Editing a minibinder against calmodulin

The starting design is a 93-residue helical minibinder that rests mainly its third helix against the target, calmodulin. All structures and outcomes here are computed, and none has been tested experimentally.

Target sequence: MVLSQEDIDGCREAFLAFDKDRSGTIDVWELRQVLEAMGQAPTEDELFQMISEVDENMSGSIDFGEFLKVVESHKKRAENLDDENDLLDAFVACGGQPDKGGHVKRETLISIIKHDFGLTIDIEDLINKIDTDGSGEIEFDEFSLMLGK

Starting binder: PDEEEILERLEKLFDEIDELKEEFRKAIHNKKPNSSALEKLIEAYKKFSIDFKKFLKKIDDEEEYEKYDKLFEELNRKMFFVLLLYYRYKLQQ

A model of the two together, with the target as the first chain:
Amino acid sequence: MVLSQEDIDGCREAFLAFDKDRSGTIDVWELRQVLEAMGQAPTEDELFQMISEVDENMSGSIDFGEFLKVVESHKKRAENLDDENDLLDAFVACGGQPDKGGHVKRETLISIIKHDFGLTIDIEDLINKIDTDGSGEIEFDEFSLMLGK
Amino acid sequence: PDEEEILERLEKLFDEIDELKEEFRKAIHNKKPNSSALEKLIEAYKKFSIDFKKFLKKIDDEEEYEKYDKLFEELNRKMFFVLLLYYRYKLQQ
């Protein structure tokens, strides 16, 4: 997914705030501060990865185009990691194991949808599509497919 | 309902699901998630599903029908995901 115009405008505002000499570049070591001005909180590992990606030639500087590419790449990675963690947590809550082992029972998923949330037909059809062998046991790979992006 | 209305409502549902997903992820550490917003989303989804199925019945073109059917399947996957995230929270209380 490409950055929206709102995302790009926010990136430009943050970049200009740190491009004090109007050179069109910022110091790569200011990347954390720029991201924090945008409301992000990268970990040290995430920040190091972003620096290594943008500063391939060891210049110590990044321009706005390079900054946009880093922000887009980080956003995609963060969204994927968040979804993966949430997916595993849901799998475990429904009866799976934290190492992605075990399975979730079809009846458990149906009960949650119908009993806890009062929804009927369309989500149950989704569950039925994934349990093609009729085992009633949904492994993590199948669970992931059912909730896929 | 016409195509423009269906797509607009679908986009709103996707946006609401994404907002609740983020809220449920963040609220685990601080306070109880907003169950009222989830109930409103469920009601909007139910109403949309009825209207969407009526819309699908009007489509004669197989390629166009499959396009919209896939969008509805995506909505159902996102709904199921956000419901399970809320269920996870409830189990941890």

The binder's F80, L83 and L84 face a hydrophobic patch that includes the target's L109, I112, I113 and F117. Its second helix covers the target's F117 and L119, while its K21, R25 and R88 pair with target aspartates. Each mutant edits the baseline, the best binder so far.

Problem. The binder's F80 packs against the target's L109, I113, I123, I127, M146 and L147. What verdict would you give F80I for predicted binding?

Solution. Favourable; predicted binding goes up, and this mutant becomes the baseline. I80 keeps the target's I113, I123 and L147 and adds I121. Although it reaches less far, a compact branched side chain may let the helix seat better.

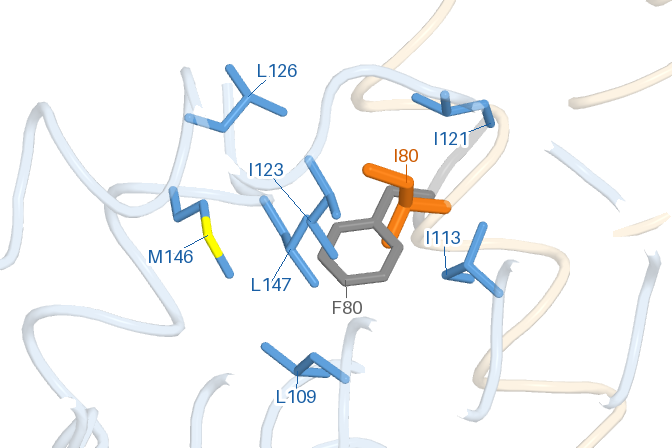
F80I near the target's I113, I121, I123 and L147, with the old side chain gray, the new one orange and target residues blue. Here and below, any dashes link polar atoms that lie close in one sampled model; the description keeps to bonds found in a majority of the models.

Problem. The binder's I42 touches the target's L119, and L84 sits among the target's A90, C94, L109, I112 and F143. Would I42M/L84F leave predicted binding unaffected?

Solution. No, it rises, and both edits carry forward. M42 adds the target's F117, while F84 extends to I113, I123 and L147. Fuller hydrophobic packing is the likely reason, though the credit cannot be divided.

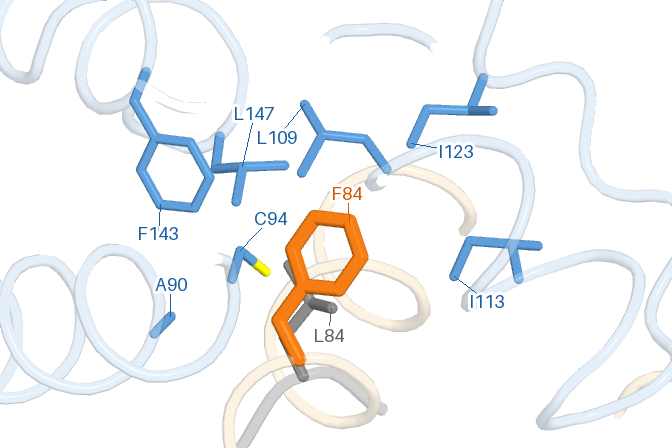
L84F among the target's A90, C94, L109, I113 and F143.

Problem. The binder's E39 has no steady contact, and R77 touches the target's L126 and M146. Y87 meets the target's I112, D116 and F117, and R88 its D89 and A93. Does E39D/R77K/Y87R/R88H make the modelled binder less effective?

Solution. No, more effective in the prediction, and all four edits join the baseline. R87 forms a salt bridge with the target's D116 and a hydrogen bond to the A93 backbone. H88 trades a salt bridge with the target's D89 for a backbone hydrogen bond, K77 lies on L126 and L147, and D39 stays free. The new polar pairings may help, but no edit is isolated.

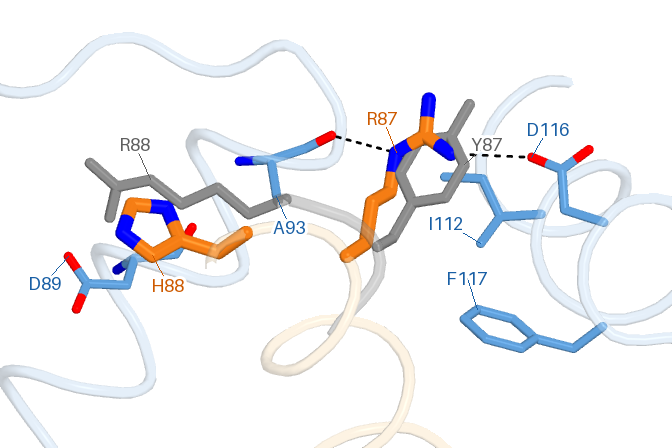
Y87R/R88H beside the target's D89, A93, I112 and D116.

Problem. The binder's F84 fills the hydrophobic pocket, Y86 touches the target's F117, R87 pairs with its D116, and L91 touches its A93. Would F84R/Y86W/R87Q/L91F be predicted to bind weaker than the baseline, or stronger?

Solution. Much weaker, most likely, and the baseline stays. No reliable placement emerges. Burying a charge at 84 and giving up the salt bridge at 87 are plausible causes.

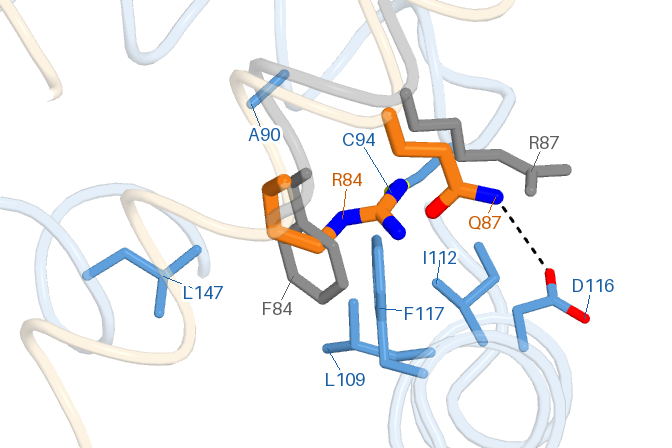
F84R/R87Q near the target's C94, L109, I112 and D116.

Problem. The binder's I80 and F84 occupy the hydrophobic patch, L85 rests on the target's D86, and Y89 grazes its D86 and D89. How would you judge I80T/F84L/L85Y/Y89R?

Solution. Very unfavourable; predicted binding falls sharply. T80 loses the target's I113 and I121, and L84 loses A90 and I113. Y85 gains a hydrogen bond to the target's D86, while R89 finds no steady partner. Thinner packing in the core probably outweighs the new bond.

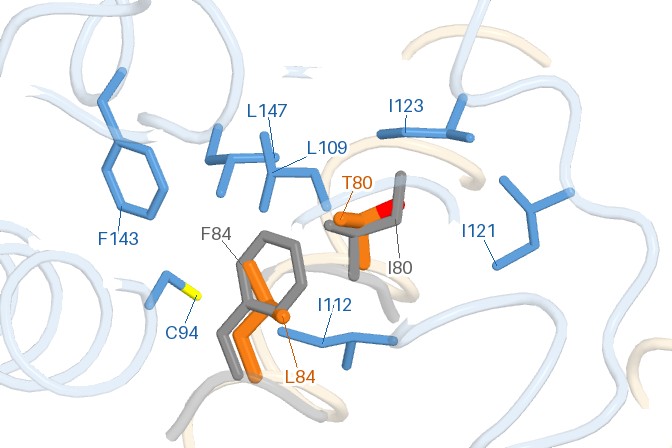
I80T/F84L near the target's L109, I112, I121 and I123.

Problem. The binder's L85 touches only the target's D86. Is it true that L85F would leave predicted binding unaffected?

Solution. No, it drops. F85 reaches the target's D89 as well, but the binder's K77 and F81 lose the target's L147, and H88 loses its backbone hydrogen bond. A ring against this acidic edge may nudge the helix out of position.

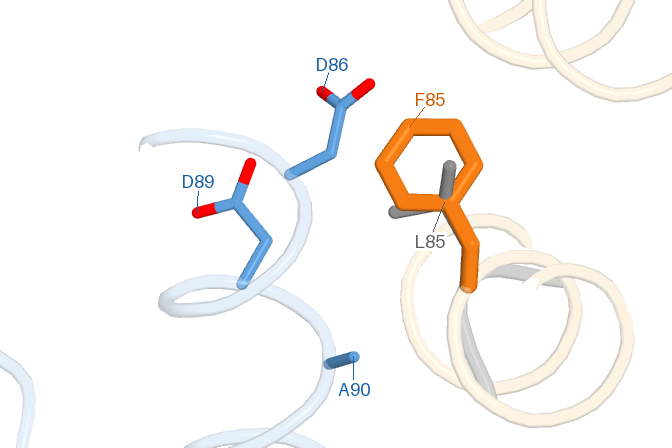
L85F beside the target's D86, D89 and A90.

Problem. The binder's H88 packs against the target's D89 and hydrogen-bonds to its backbone. Does H88Y make the modelled binder less effective?

Solution. No; it is predicted to be about equally effective, and the baseline keeps H88. Y88 lacks the hydrogen bond but spreads over the target's D89, V92 and A93, which may compensate.

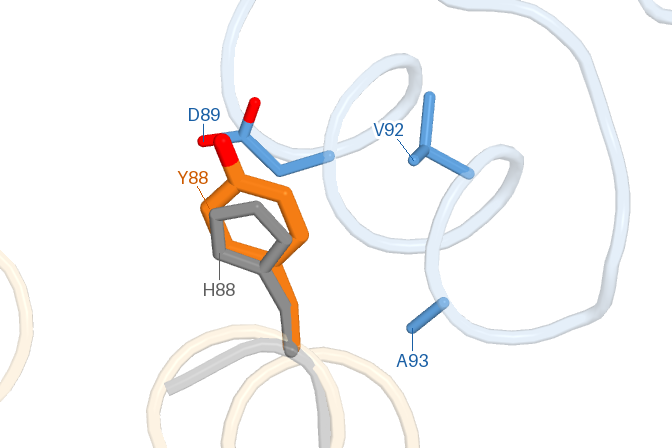
H88Y beside the target's D89, V92 and A93.

Problem. The binder's K77 lies on the target's L126 and L147, and H88 on its D89. Would K77Q/H88S be predicted to bind weaker or stronger?

Solution. Probably neither; it is roughly equal and is not adopted. Q77 keeps both leucines and hydrogen-bonds to the target's M146 backbone, while S88 touches D89 without the old bond. Position 77 seems not to need a charge, although a gain and a loss could be cancelling.

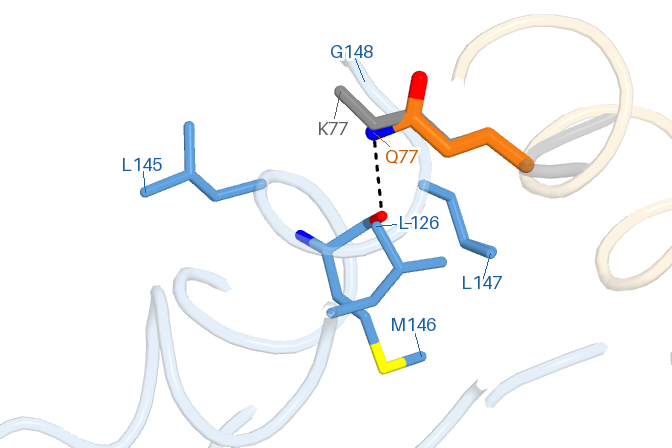
K77Q near the target's L126, M146 and L147.

Problem. The binder's K21 grazes the target's D83 and D86, K46 touches its L119, F84 fills the pocket, and L91 touches its A93. What is your verdict on K21L/K46R/F84I/L91P?

Solution. Very unfavourable; predicted binding goes far down. I84 retains only the target's A90 and C94, R46 slips off L119, and neither L21 nor P91 makes steady contact. An underfilled pocket is a likely cause, and proline may also disturb the helix end.

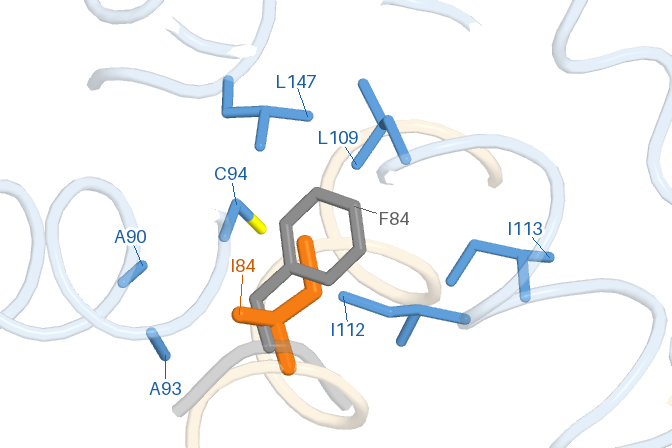
F84I near the target's A90, C94, L109 and I112.

Problem. The binder's E73 touches the target's L126 and pairs with K129, while M79 only brushes L119 and I121. Would E73D/M79R leave predicted binding unaffected?

Solution. No, it collapses, with no dependable docked structure. Aspartate may be too short to reach the target's K129, and arginine would bring a charge beside hydrophobic residues. Either could be responsible.

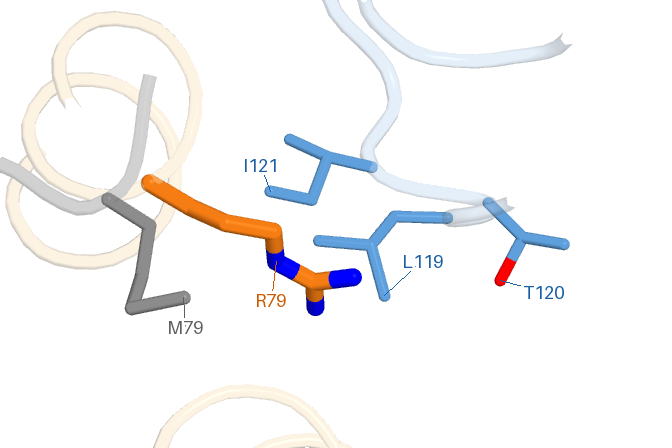
M79R, overlaid on the earlier design's pose, near the target's L119, T120 and I121.

Problem. The binder's L83 covers the target's I113 and F117 next to F84 in the pocket, while K21 and H88 lie by target aspartates. Does K21D/L83S/F84E/H88N make the modelled binder less effective?

Solution. Yes, far less effective in the prediction, which yields no convincing complex. Serine and glutamate would be costly to bury on the hydrophobic patch, and D21 may be repelled by the target's D83 and D86.

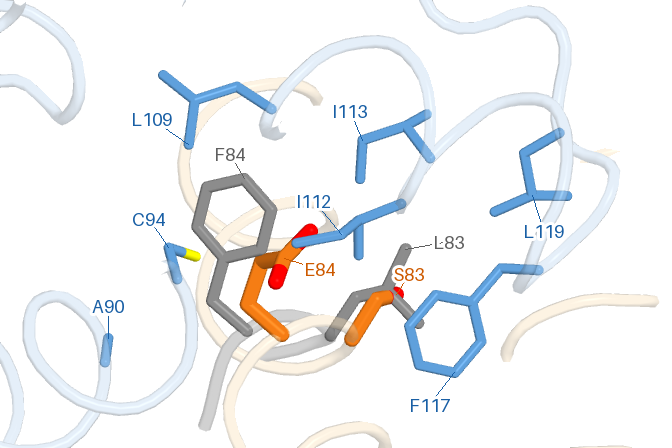
L83S/F84E, overlaid on the earlier design's pose, near the target's L109, I112, I113 and F117.

Problem. The binder's R25 touches the target's D82 and forms a salt bridge with D86, and F84 spans the pocket from the target's A90 to F143. Would R25Y/F84W be predicted to bind weaker or stronger?

Solution. Much weaker, most likely. Y25 loses the salt bridge and only skims the target's D82. W84 gives up the target's A90 but reaches I123, M146 and L147, so wider contact does not ensure a better design. The lost charge pair, a crowded pocket or both may be at fault.

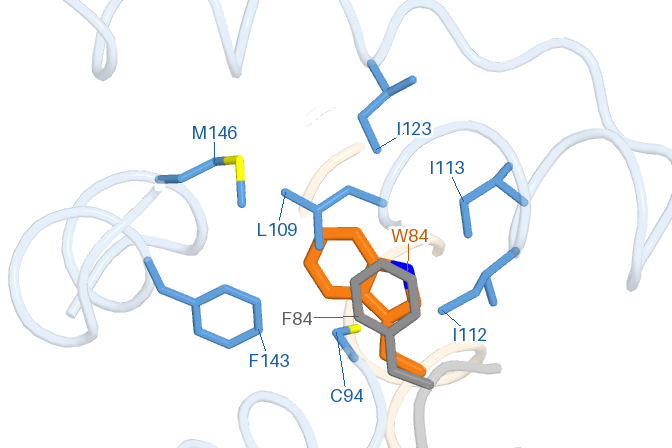
F84W among the target's C94, L109, I123, F143 and M146.

Problem. The binder's K21 lies loosely by the target's D83 and D86, and R25 pairs with D86. What verdict suits K21S/R25F?

Solution. Unfavourable; predicted binding goes down. S21 has no steady contact, and F25 merely rests on the target's D86. With the core unedited, this suggests that the acidic edge favours positive charge on the binder's first helix.

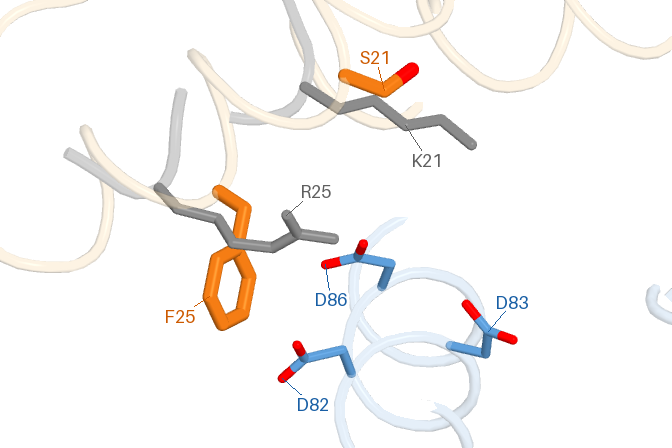
K21S/R25F facing the target's D82, D83 and D86.

Problem. The binder's H88 meets the target's D89 through packing and a backbone hydrogen bond. Is it true that H88A would leave predicted binding unaffected?

Solution. No, it drops. A88 still touches the target's D89 but cannot make the bond. The tyrosine and serine mutants lacked it too and held level, so that loss alone is no explanation. Alanine may simply offer too little polarity or surface.

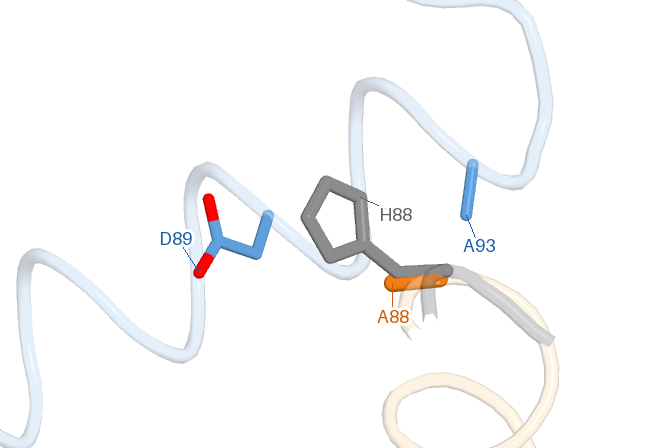
H88A beside the target's D89 and A93.

Problem. The binder's Y89 has only glancing contact with the target's D86 and D89. Does Y89K make the modelled binder less effective?

Solution. No; predicted binding is about the same, and the baseline stands. K89 finds no steady partner, much like R89 earlier. A nearby opposite charge apparently adds little unless the side chains actually pair.

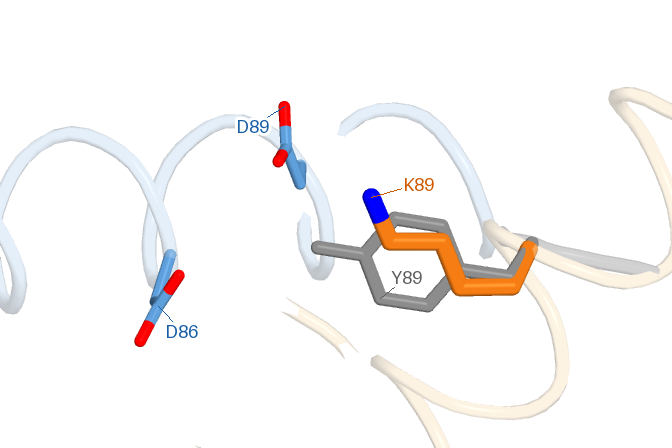
Y89K near the target's D86 and D89.

Problem. The binder's Y45 packs against the target's I121, and L85 against its D86. Would Y45S/L85V be predicted to bind weaker or stronger?

Solution. Much weaker, most likely. V85 still touches the target's D86, but S45 makes no steady contact, and the binder's M42 and K46 lose the target's F117 and L119. The second helix seems to loosen, though valine's poor fit to helices could contribute.

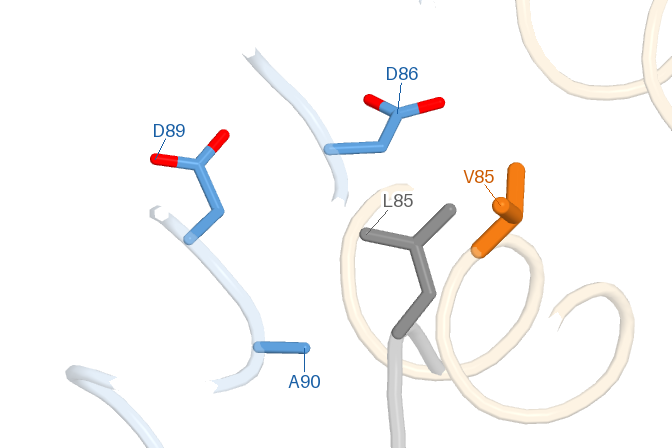
L85V beside the target's D86, D89 and A90.

Problem. The binder's R25 and E73 pair with the target's D86 and K129, M79 brushes its L119 and I121, and F84 fills the pocket. How would you rate R25S/E73M/M79L/F84R?

Solution. Very unfavourable; predicted binding plunges, and no trustworthy pose remains. The mutant removes those salt bridges and puts a charge in the hydrophobic pocket, all plausible liabilities.

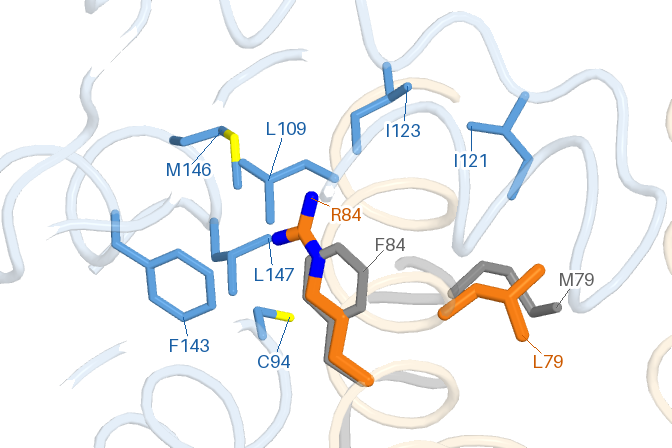
M79L/F84R, overlaid on the earlier design's pose, near the target's C94, L109, I121 and F143.

Problem. The binder's F84 sits in the pocket, while R87 touches the target's A93 and I112 and pairs with D116. Would F84R/R87K leave predicted binding unaffected?

Solution. No, it falls steeply, and the binder cannot be placed with confidence. Lysine preserves the charge at 87, so suspicion falls mainly on R84, though that edit is never tried alone.

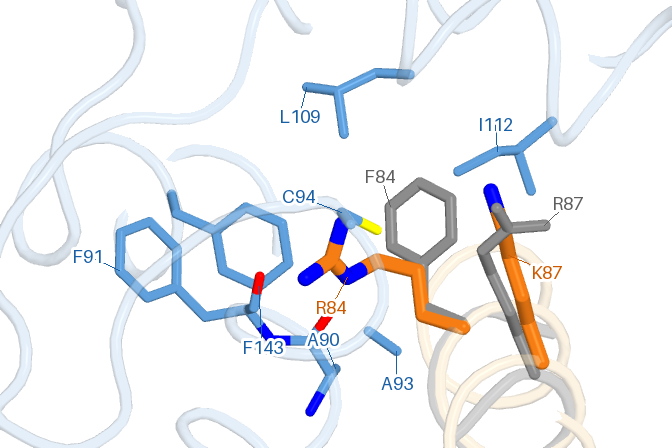
F84R/R87K, overlaid on the earlier design's pose, near the target's A93, C94, L109 and I112.

The best design is the third mutant, carrying E39D/I42M/R77K/F80I/L84F/Y87R/R88H. Its interface is modelled with confidence, and it is predicted to bind far better than the start.

Final binder: PDEEEILERLEKLFDEIDELKEEFRKAIHNKKPNSSALDKLMEAYKKFSIDFKKFLKKIDDEEEYEKYDKLFEELNKKMIFVLFLYRHYKLQQ

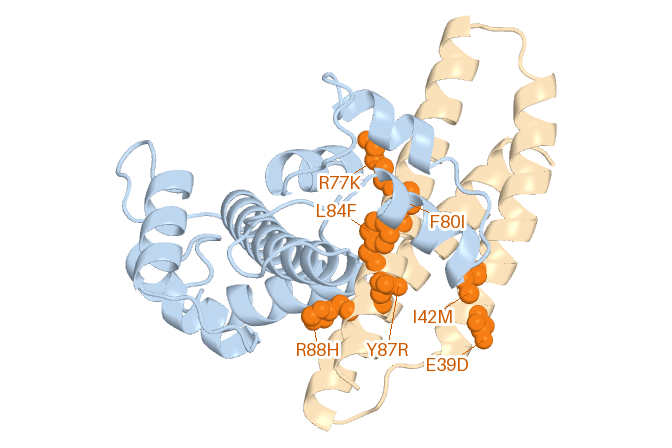
The final complex, with the target pale blue, the binder pale orange and side chains that differ from the start as orange spheres.

The predictions favour a hydrophobic core on the binder's third helix: compact isoleucine at 80, leucine at 83, and phenylalanine at 84 in the pocket lined by the target's A90, C94, L109, I112, I113 and F143. The binder's F81 packs alongside, and its M42 and Y45 cover the target's F117, L119 and I121. Around the core, they favour charges that reach a partner, with the binder's R25, E73 and R87 meeting the target's D86, K129 and D116. Leucine suits binder position 85, position 88 accepts histidine or tyrosine, and positions 77 and 89 appear tolerant.

The predictions argue against phenylalanine at 85 and alanine at 88. Judging from combined edits, they also discourage charged or polar side chains in the core, shrinking or enlarging F84, trimming Y45, and giving up the salt bridges at the rim.